Interviewer: The surface this binder covers is a patch of loops and neighbouring helices on a peptidoglycan-binding domain-containing protein from Streptomycetaceae. The binder is a 72-residue miniprotein.

The target sequence is VPFPGVPGNGTTGGHAPAPPPDLPPDPPPAAPTTTAAPTTKPAPPPATTPAWKRCTYYSGTALTRFGQKNSRVKEVQCILRARGYNIGPAGVDGDFGADTLTEVKKFQSAHHLTVDGEVGTQTWSELRS

The starting binder is GDDDDDDDDEAADRRNYIKFLIPYILKRWRKRGSRRSAREIEEIIERVGKRILKRGNYKFDDVVAELEAALD

Predicted structure:
């Protein structure tokens, strides 16, 4: 490294002997194939796929309940929102608060589960049915 | 002993529980009318709620009922 550690190397600013000769003809012209996703989304998908299947925050069945803050809560919130429940203005924030609790209880009641506001194995199964 | 990060998570869950419980109880208590100020209610929720949650084995509806009884 002939010039390392020599502060004088940084004085080349101001002389343009290294004109970038406008030789970037390689990068921009031949890369139209880098736009690999332009035509894949012509229309919204049909309503046959349940929207909650787009929720991929958490795939397990661990107990999820009031006061928790984690990705399991995000999954509960995401699924409930996809099913038309009003999870509150904070949206999918991962905080199991009163809005999430209320909607979990509504879901449990509508699906004839124990209405305790806790998302256990049976509630997870129903959320994903 | 050990890596009791789970214990830390439990304490964090209890703090978050209280954090969300305060506005919930204040909203409900405003409708009932109370001799206590909002600050007194918050102090009771923090003190009594923390004690309830440390006992474990709690359900949300039971926590609310016990707190509201303490607010009388």
């Amino acid at each position: 490294v002939p010039f390392p550690g020599v502060p004088g190397n940084g004085t080349t600013g101001g002389h343009a002997p290294a004109p970038p000769p406008d030789l970037p003809p390689d990068p921009p012209p031949a890369a139209p194939t880098t736009t690999a996703a332009p035509t894949t989304k012509p229309a919204p998908p049909p309503a046959t796929t349940p929207a909650w299947k787009r929720c991929t925050y958490y795939s397990g069945t661990a107990l999820t309940r009031f006061g928790q803050k984690n990705s399991r809560v995000k999954e509960v919130q995401c699924i409930l929102r996809a099913r038309g429940y009003n999870i509150g203005p904070a949206g999918v924030d991962g905080d199991f608060g009163a809005d999430t609790l209320t909607e979990v209880k509504k879901f449990q009641s509508a699906h004839h589960l124990t209405v305790d506001g806790e998302v256990g194995t049976q509630t997870w199964s129903e959320l994903r049915s | 002993g050990d890596d009791d990060d789970d214990d830390d998570d439990e304490a964090a869950d209890r703090r978050n529980y209280i954090k969300f419980l305060i506005p919930y109880i204040l909203k409900r208590w405003r409708k009932r009318g109370s001799r206590r100020s909002a600050r007194e209610i918050e102090e009771i929720i923090e003190r009594v709620g923390k004690r309830i949650l440390k006992r474990g084995n709690y359900k949300f509806d039971d926590v609310v009922a016990e707190l509201e009884a303490a607010l009388d």

How do the two meet?

Designer: All structures and effects on binding here are computed predictions, not laboratory measurements. The binder's first helix lies across target Phe66, Gly67 and Asp95. Binder Phe60 touches target Phe66 and Leu101, flanked by salt bridges from binder Lys59 and Asp61. Each mutant is compared with the parent, meaning the best binder so far.

Interviewer: Does F20H weaken or strengthen the binder's grip?

Designer: It strengthens the predicted grip, so this mutant becomes the parent. In the first helix, histidine keeps phenylalanine's contacts with target Phe66, Asp95 and Gly97 and adds a hydrogen bond to Asp95. Binder Asn16 also bonds to Asp95 now. A polar ring probably suits this acidic spot, outweighing binder Tyr24's lost contact with target Ala98 and binder Lys19's approach to the like-charged target Lys69.

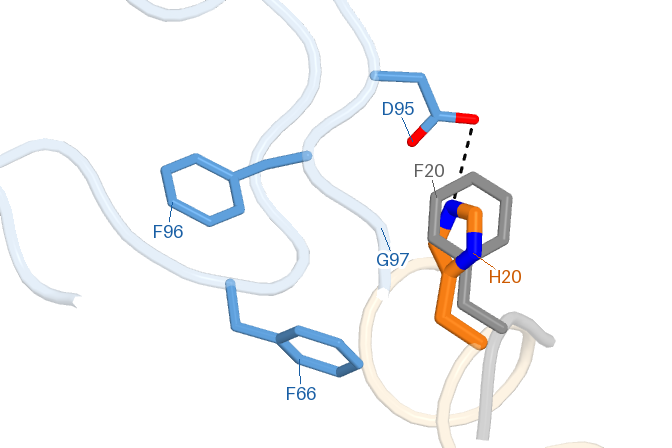
F20H beside target Phe66, Asp95 and Gly97, with the old side chain gray, the new one orange and target residues blue. Throughout, dashed lines are the polar contacts of just the one model drawn; the text counts only contacts that most of the models share.

Interviewer: Which way do Y17K and Y58D together shift affinity?

Designer: Downward, in the prediction. Binder Lys17 still touches target Phe66 and Gly67, and in the binder's loop Asp58 replaces a backbone hydrogen bond to target Arg65 with a salt bridge. However, binder Lys59 loses its bridge to target Asp116. Lysine may cover Phe66 less well than an aromatic ring, but either mutation could be responsible.

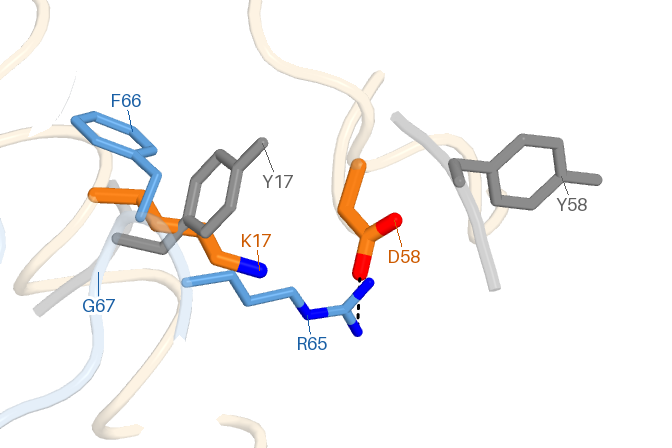
Y17K and Y58D near target Arg65, Phe66 and Gly67.

Interviewer: Does N57W undermine what the parent does well?

Designer: No, it keeps pace in predicted binding, and the parent stays. The loop asparagine has no stable contact, whereas tryptophan rests against target Arg65. Meanwhile binder Asp13 leaves target Gln68, and the extra bulk brings no net benefit.

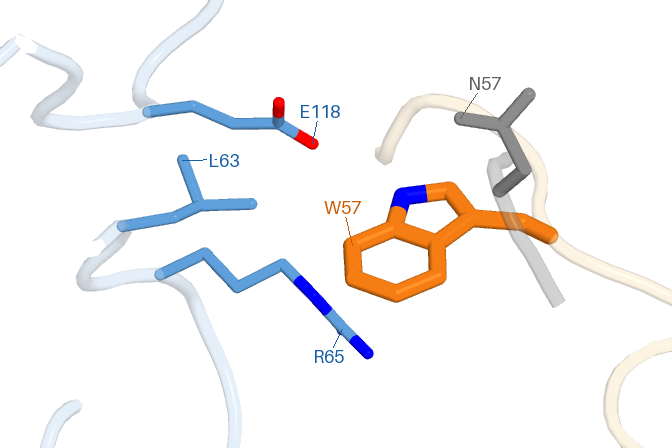
N57W with target Leu63, Arg65 and Glu118.

Interviewer: Do N16H and Y17E weaken or strengthen binding?

Designer: They weaken predicted binding sharply, and the binder can no longer be placed reliably. In the parent, binder Asn16 hydrogen-bonds to the target's Gly67 backbone and Asp95, while binder Tyr17 covers target Phe66. A bulkier ring and a new charge could each disrupt that arrangement.

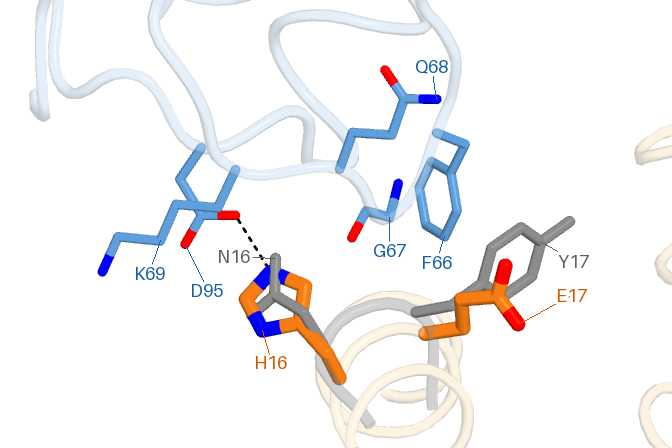
N16H and Y17E near target Phe66, Gly67 and Asp95.

Interviewer: True or false: D5Y with D8E would boost affinity.

Designer: True, predicted affinity goes up, and both are carried forward. They sit in the binder's acidic leading tail, where neither original residue holds the target. Tyr5 only grazes target Arg72 and Glu8 makes no lasting contact, so the contacts hardly explain the gain.

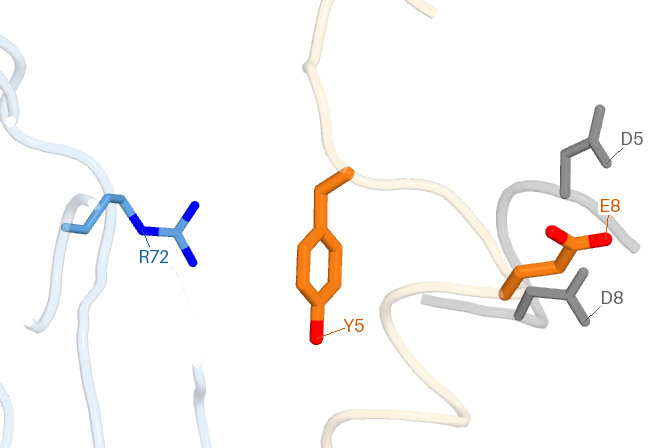
D5Y and D8E with target Arg72, the old binder overlaid on the new pose.

Interviewer: What do I22V, A38D and K59S do to the grip?

Designer: They loosen it, as modelled. Binder positions 22 and 38, in the first and second helices, stay clear of the target. Binder Lys59 forms salt bridges with target Asp116 and Glu118, which short, neutral serine loses. That is the likeliest cause, although it is not isolated.

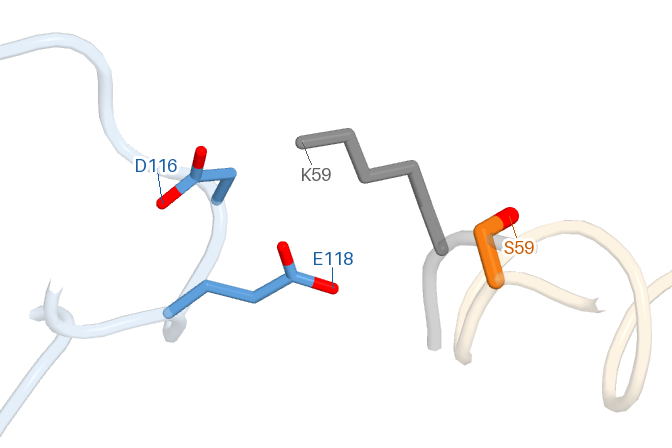
K59S beside target Asp116 and Glu118.

Interviewer: Predict the direction for A12E.

Designer: Neither direction; predicted affinity is about unchanged, and it is not kept. This first-helix position has no lasting target contact as alanine or glutamate.

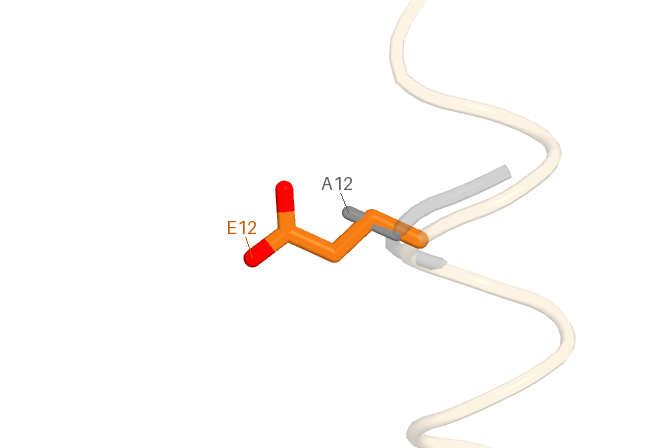
A12E, with no target residue close enough to draw.

Interviewer: Do N16E, H20F and Y58F undermine the parent?

Designer: Yes, predicted binding falls heavily, with no trustworthy pose. Phenylalanine lacks the polar groups of binder His20, which bonds to target Asp95, and binder Tyr58, which bonds to target Arg65. Glutamate also cannot donate hydrogen bonds as binder Asn16 does. These effects cannot be separated here.

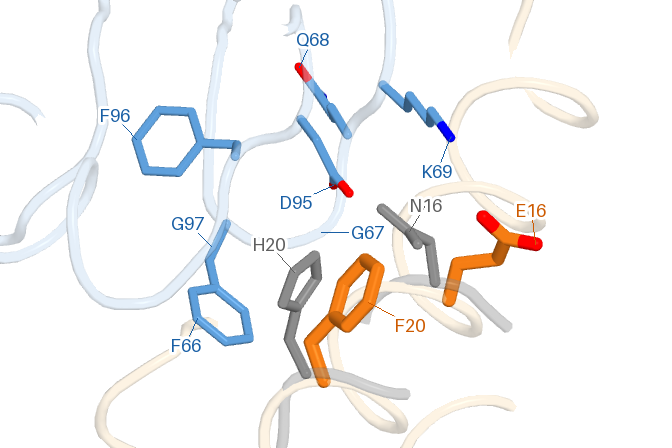
H20F and N16E near target Phe66, Gly67 and Asp95, the mutant overlaid on the parent's pose.

Interviewer: Is binding weaker or stronger with E46R and G49A?

Designer: Neither; it is predicted to hold steady, so the parent stays. Both lie in the binder's second helix and make no stable target contact before or after, which may explain why even a charge reversal is tolerated.

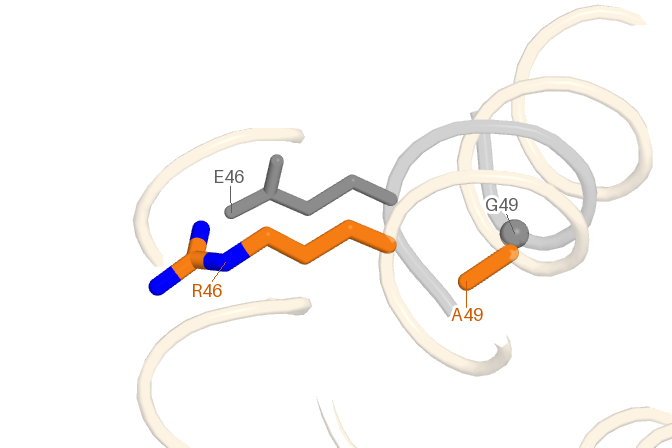
E46R and G49A, with no target residue within drawing range.

Interviewer: True or false: D3G with I52L would raise affinity.

Designer: False; computed affinity stays level, and neither is kept. Binder position 3 is in the tail and position 52 in the second helix, and neither engages the target in either form.

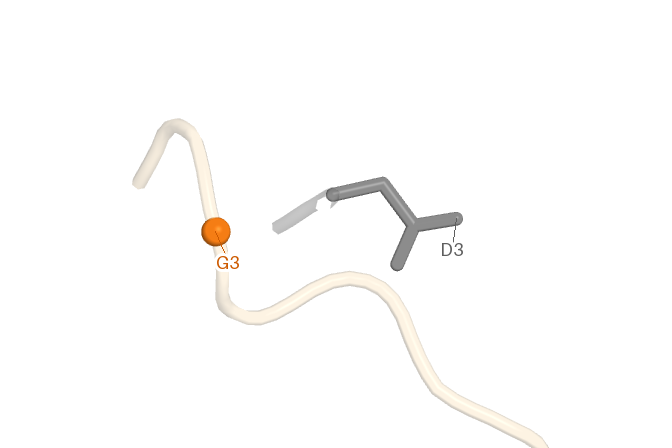
D3G, with the old binder overlaid on the new pose and no target residue near enough to show.

Interviewer: Do N16Q and D61Q loosen or tighten the grip?

Designer: They loosen the predicted grip greatly. The longer binder Gln16 still bonds to target Asp95, but loses the Gly67 backbone and leans on Lys69. In the third helix, neutral Gln61 gives up the salt bridge to target Lys105, and binder Lys59 loses target Asp116. Both reach and charge may matter.

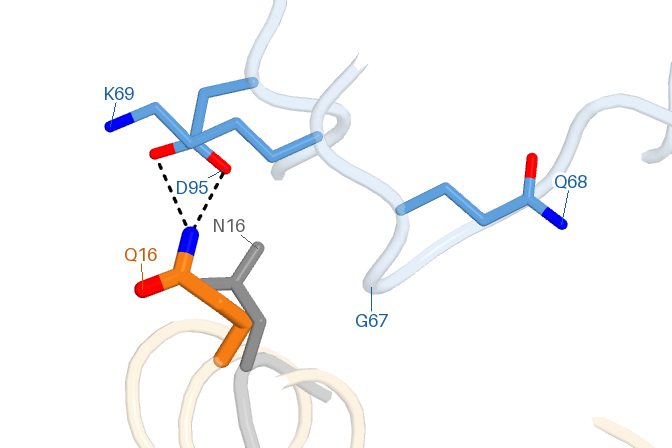
N16Q among target Gly67, Lys69 and Asp95.

Interviewer: Where do D13P, Y17F and H20Y send affinity?

Designer: Steeply downward in the prediction, without a dependable pose. In the parent, these first-helix residues touch target Gln68, Phe66 and Asp95 respectively. Proline can disturb a helix, phenylalanine removes a hydroxyl, and tyrosine may be too large for histidine's place. Which matters most is unclear.

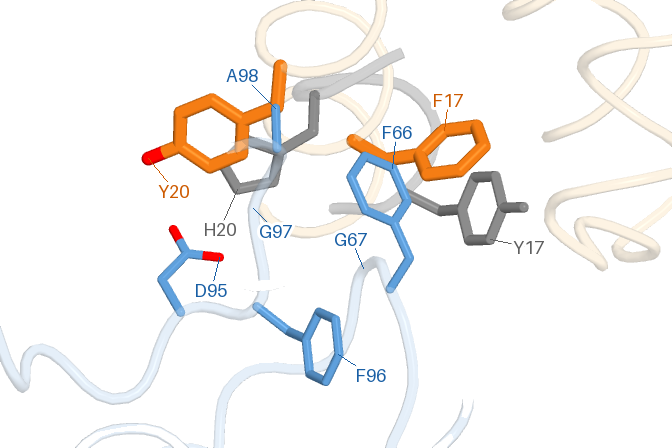
H20Y and Y17F near target Phe66, Gly67 and Asp95.

Interviewer: Do D4Y and H20M undermine the parent's binding?

Designer: Yes, they are predicted to. Binder position 4 has no stable contact either way. Binder Met20 keeps histidine's packing and also reaches target Phe96, but loses the hydrogen bond to Asp95. That bond may be worth more than extra packing, though the tail mutation could contribute.

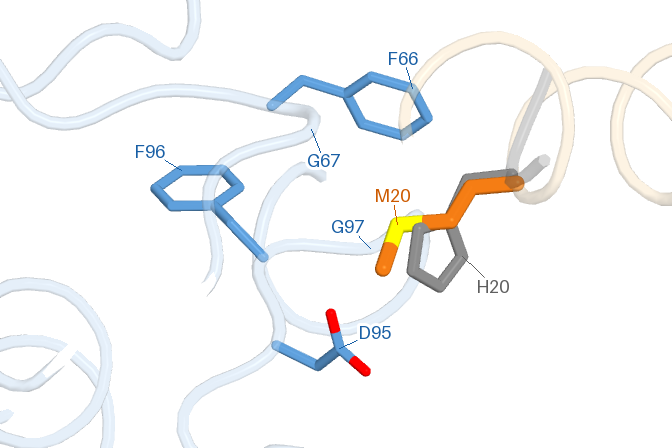
H20M against target Phe66, Asp95, Phe96 and Gly97.

Interviewer: Does F60Q weaken or strengthen binding?

Designer: It weakens modelled binding greatly. In the third helix, glutamine still touches target Phe66 and Leu101, but a flexible polar amide is probably a poor substitute for phenylalanine against those hydrophobic side chains. Neighbouring binder Lys59 also loses its bridge to target Asp116.

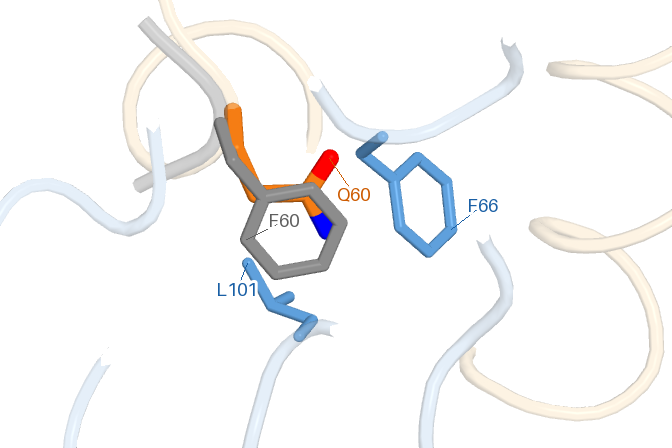
F60Q against target Phe66 and Leu101.

Interviewer: True or false: N16E alone would boost affinity.

Designer: False; predicted affinity drops a long way. Glutamate gains a salt bridge to target Lys69 but loses the hydrogen bonds to Gly67 and Asp95. The pose shifts, taking binder Tyr17 off target Gly67 and binder His20 off target Gly97. Asparagine's short amide seems to position this helix, which fits the declines in the histidine and glutamine mutants too.

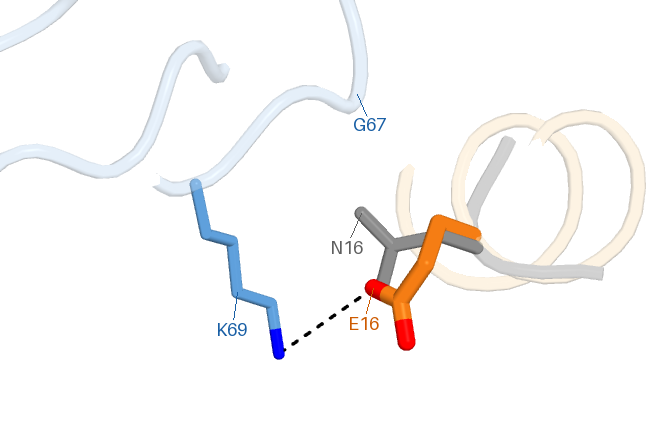
N16E with target Gly67 and Lys69, the old binder overlaid on the new pose.

Interviewer: How do L26I, W29Q and D72Q affect the grip?

Designer: They strengthen it in the prediction, and all three join the parent. Binder positions 26 and 29 are in the first helix, and 72 ends the chain. None holds the target before or after, so the contacts do not explain the improvement.

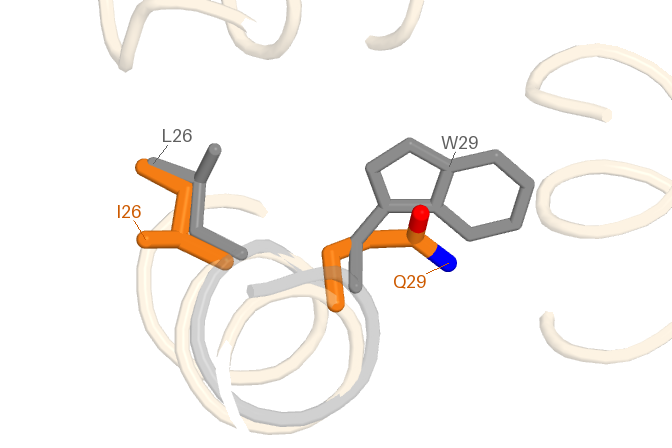
L26I and W29Q, with no target residue close enough to draw.

Interviewer: Which direction does affinity take with H20L and D61Y?

Designer: Far downward, as computed. Binder Leu20 touches target Phe66 and Asp95 but loses the hydrogen bond and the Gly97 contact. Binder Tyr61 loses the salt bridge to target Lys105 and gains nothing. Both remove a polar partner for a target charge, so either may contribute.

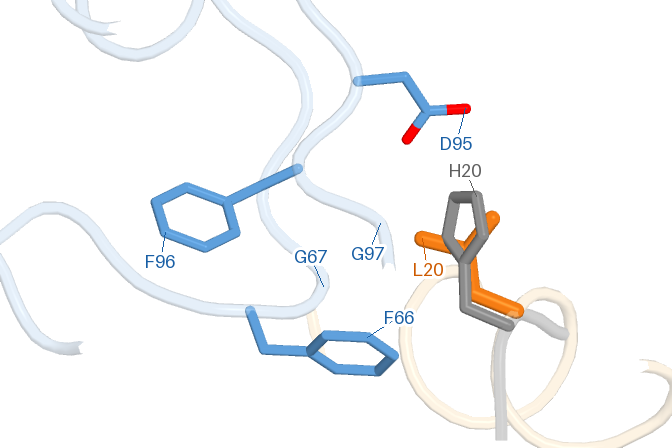
H20L near target Phe66, Asp95 and Gly97.

Interviewer: Do D13V and N57I undermine what the parent does well?

Designer: No, they build on its predicted binding, and both are kept. Binder Asp13 rests against target Gln68, whereas Val13 only brushes Gly67, and binder position 57 stays out of contact. The pose shifts, costing binder Tyr58 its backbone hydrogen bond to target Arg65 and binder Lys59 its bridge to target Glu118. These contacts do not account for the gain.

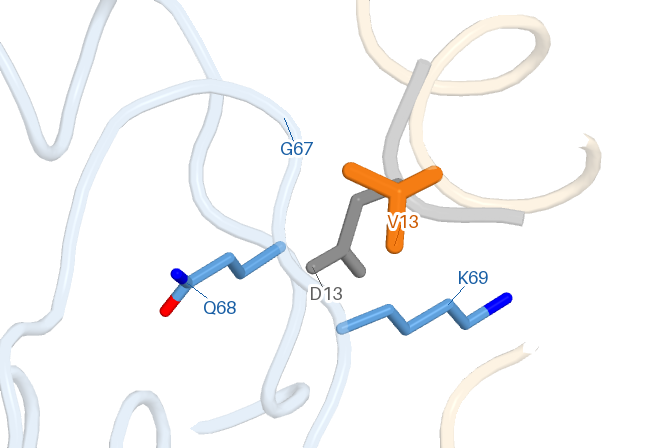
D13V near target Gly67, Gln68 and Lys69.

Interviewer: Do D4Y and Y58E weaken or strengthen binding?

Designer: They weaken predicted binding. Binder Asp4 skims the target's Tyr58 and Arg72, whereas Tyr4 rests on target Ser71. The binder's own Tyr58 lies against target Arg65, and glutamate trades that packing for a backbone hydrogen bond, while binder Lys59 regains its bridge to target Glu118. Losing the ring may be costly, as with Y58D, but neither mutation is isolated.

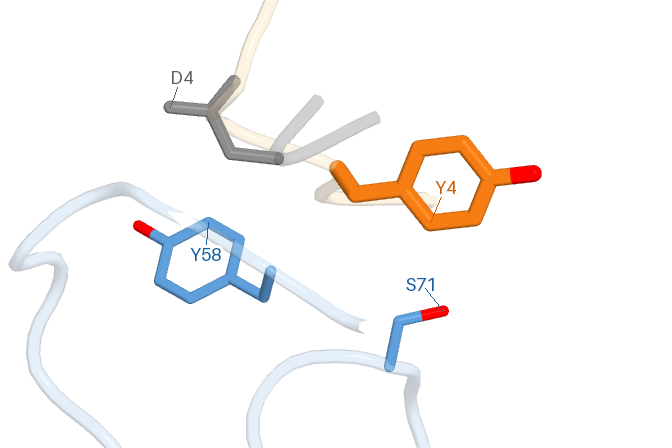
D4Y near the target's Tyr58 and Ser71.

Interviewer: Which design is best overall?

Designer: The one carrying D5Y, D8E, D13V, F20H, L26I, W29Q, N57I and D72Q. Its predicted binding is far better than the starting binder's, and its interface is modelled with confidence.

Its sequence is GDDDYDDEDEAAVRRNYIKHLIPYIIKRQRKRGSRRSAREIEEIIERVGKRILKRGIYKFDDVVAELEAALQ

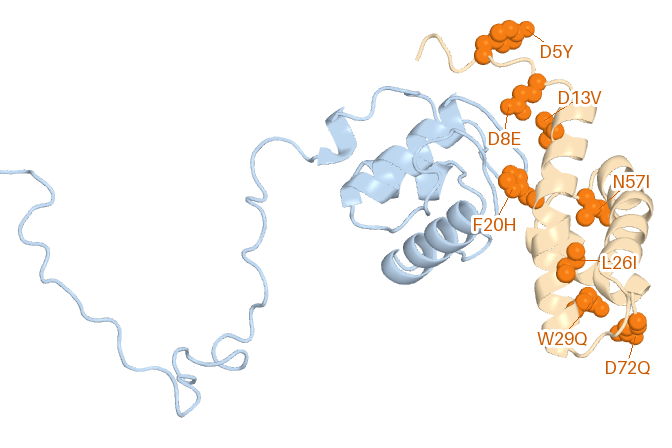
The final complex, with the target pale blue, the binder pale orange and side chains that differ from the start as orange spheres.

Interviewer: What does this target want from a binder?

Designer: The predictions favor hydrophobic cover for target Phe66 with well-placed polar groups beside it. The firmest evidence is for the short amide of binder Asn16, bonding to target Gly67 and Asp95; the polar ring of binder His20, also bonding to Asp95; and binder Phe60 against target Phe66 and Leu101.

With less certainty, they favor keeping binder Tyr17 over target Phe66, binder Tyr58 against target Arg65, binder Lys59 near target Glu118, and an acid at binder position 61 facing target Lys105. In the final design, binder Lys19 also forms a salt bridge with target Asp95.

The predictions disfavor larger or acidic residues at binder position 16, nonpolar ones at 20, and a polar amide at 60. Changes away from the interface sometimes help, but a new salt bridge is no assurance of gain when it displaces an existing hydrogen bond or ring.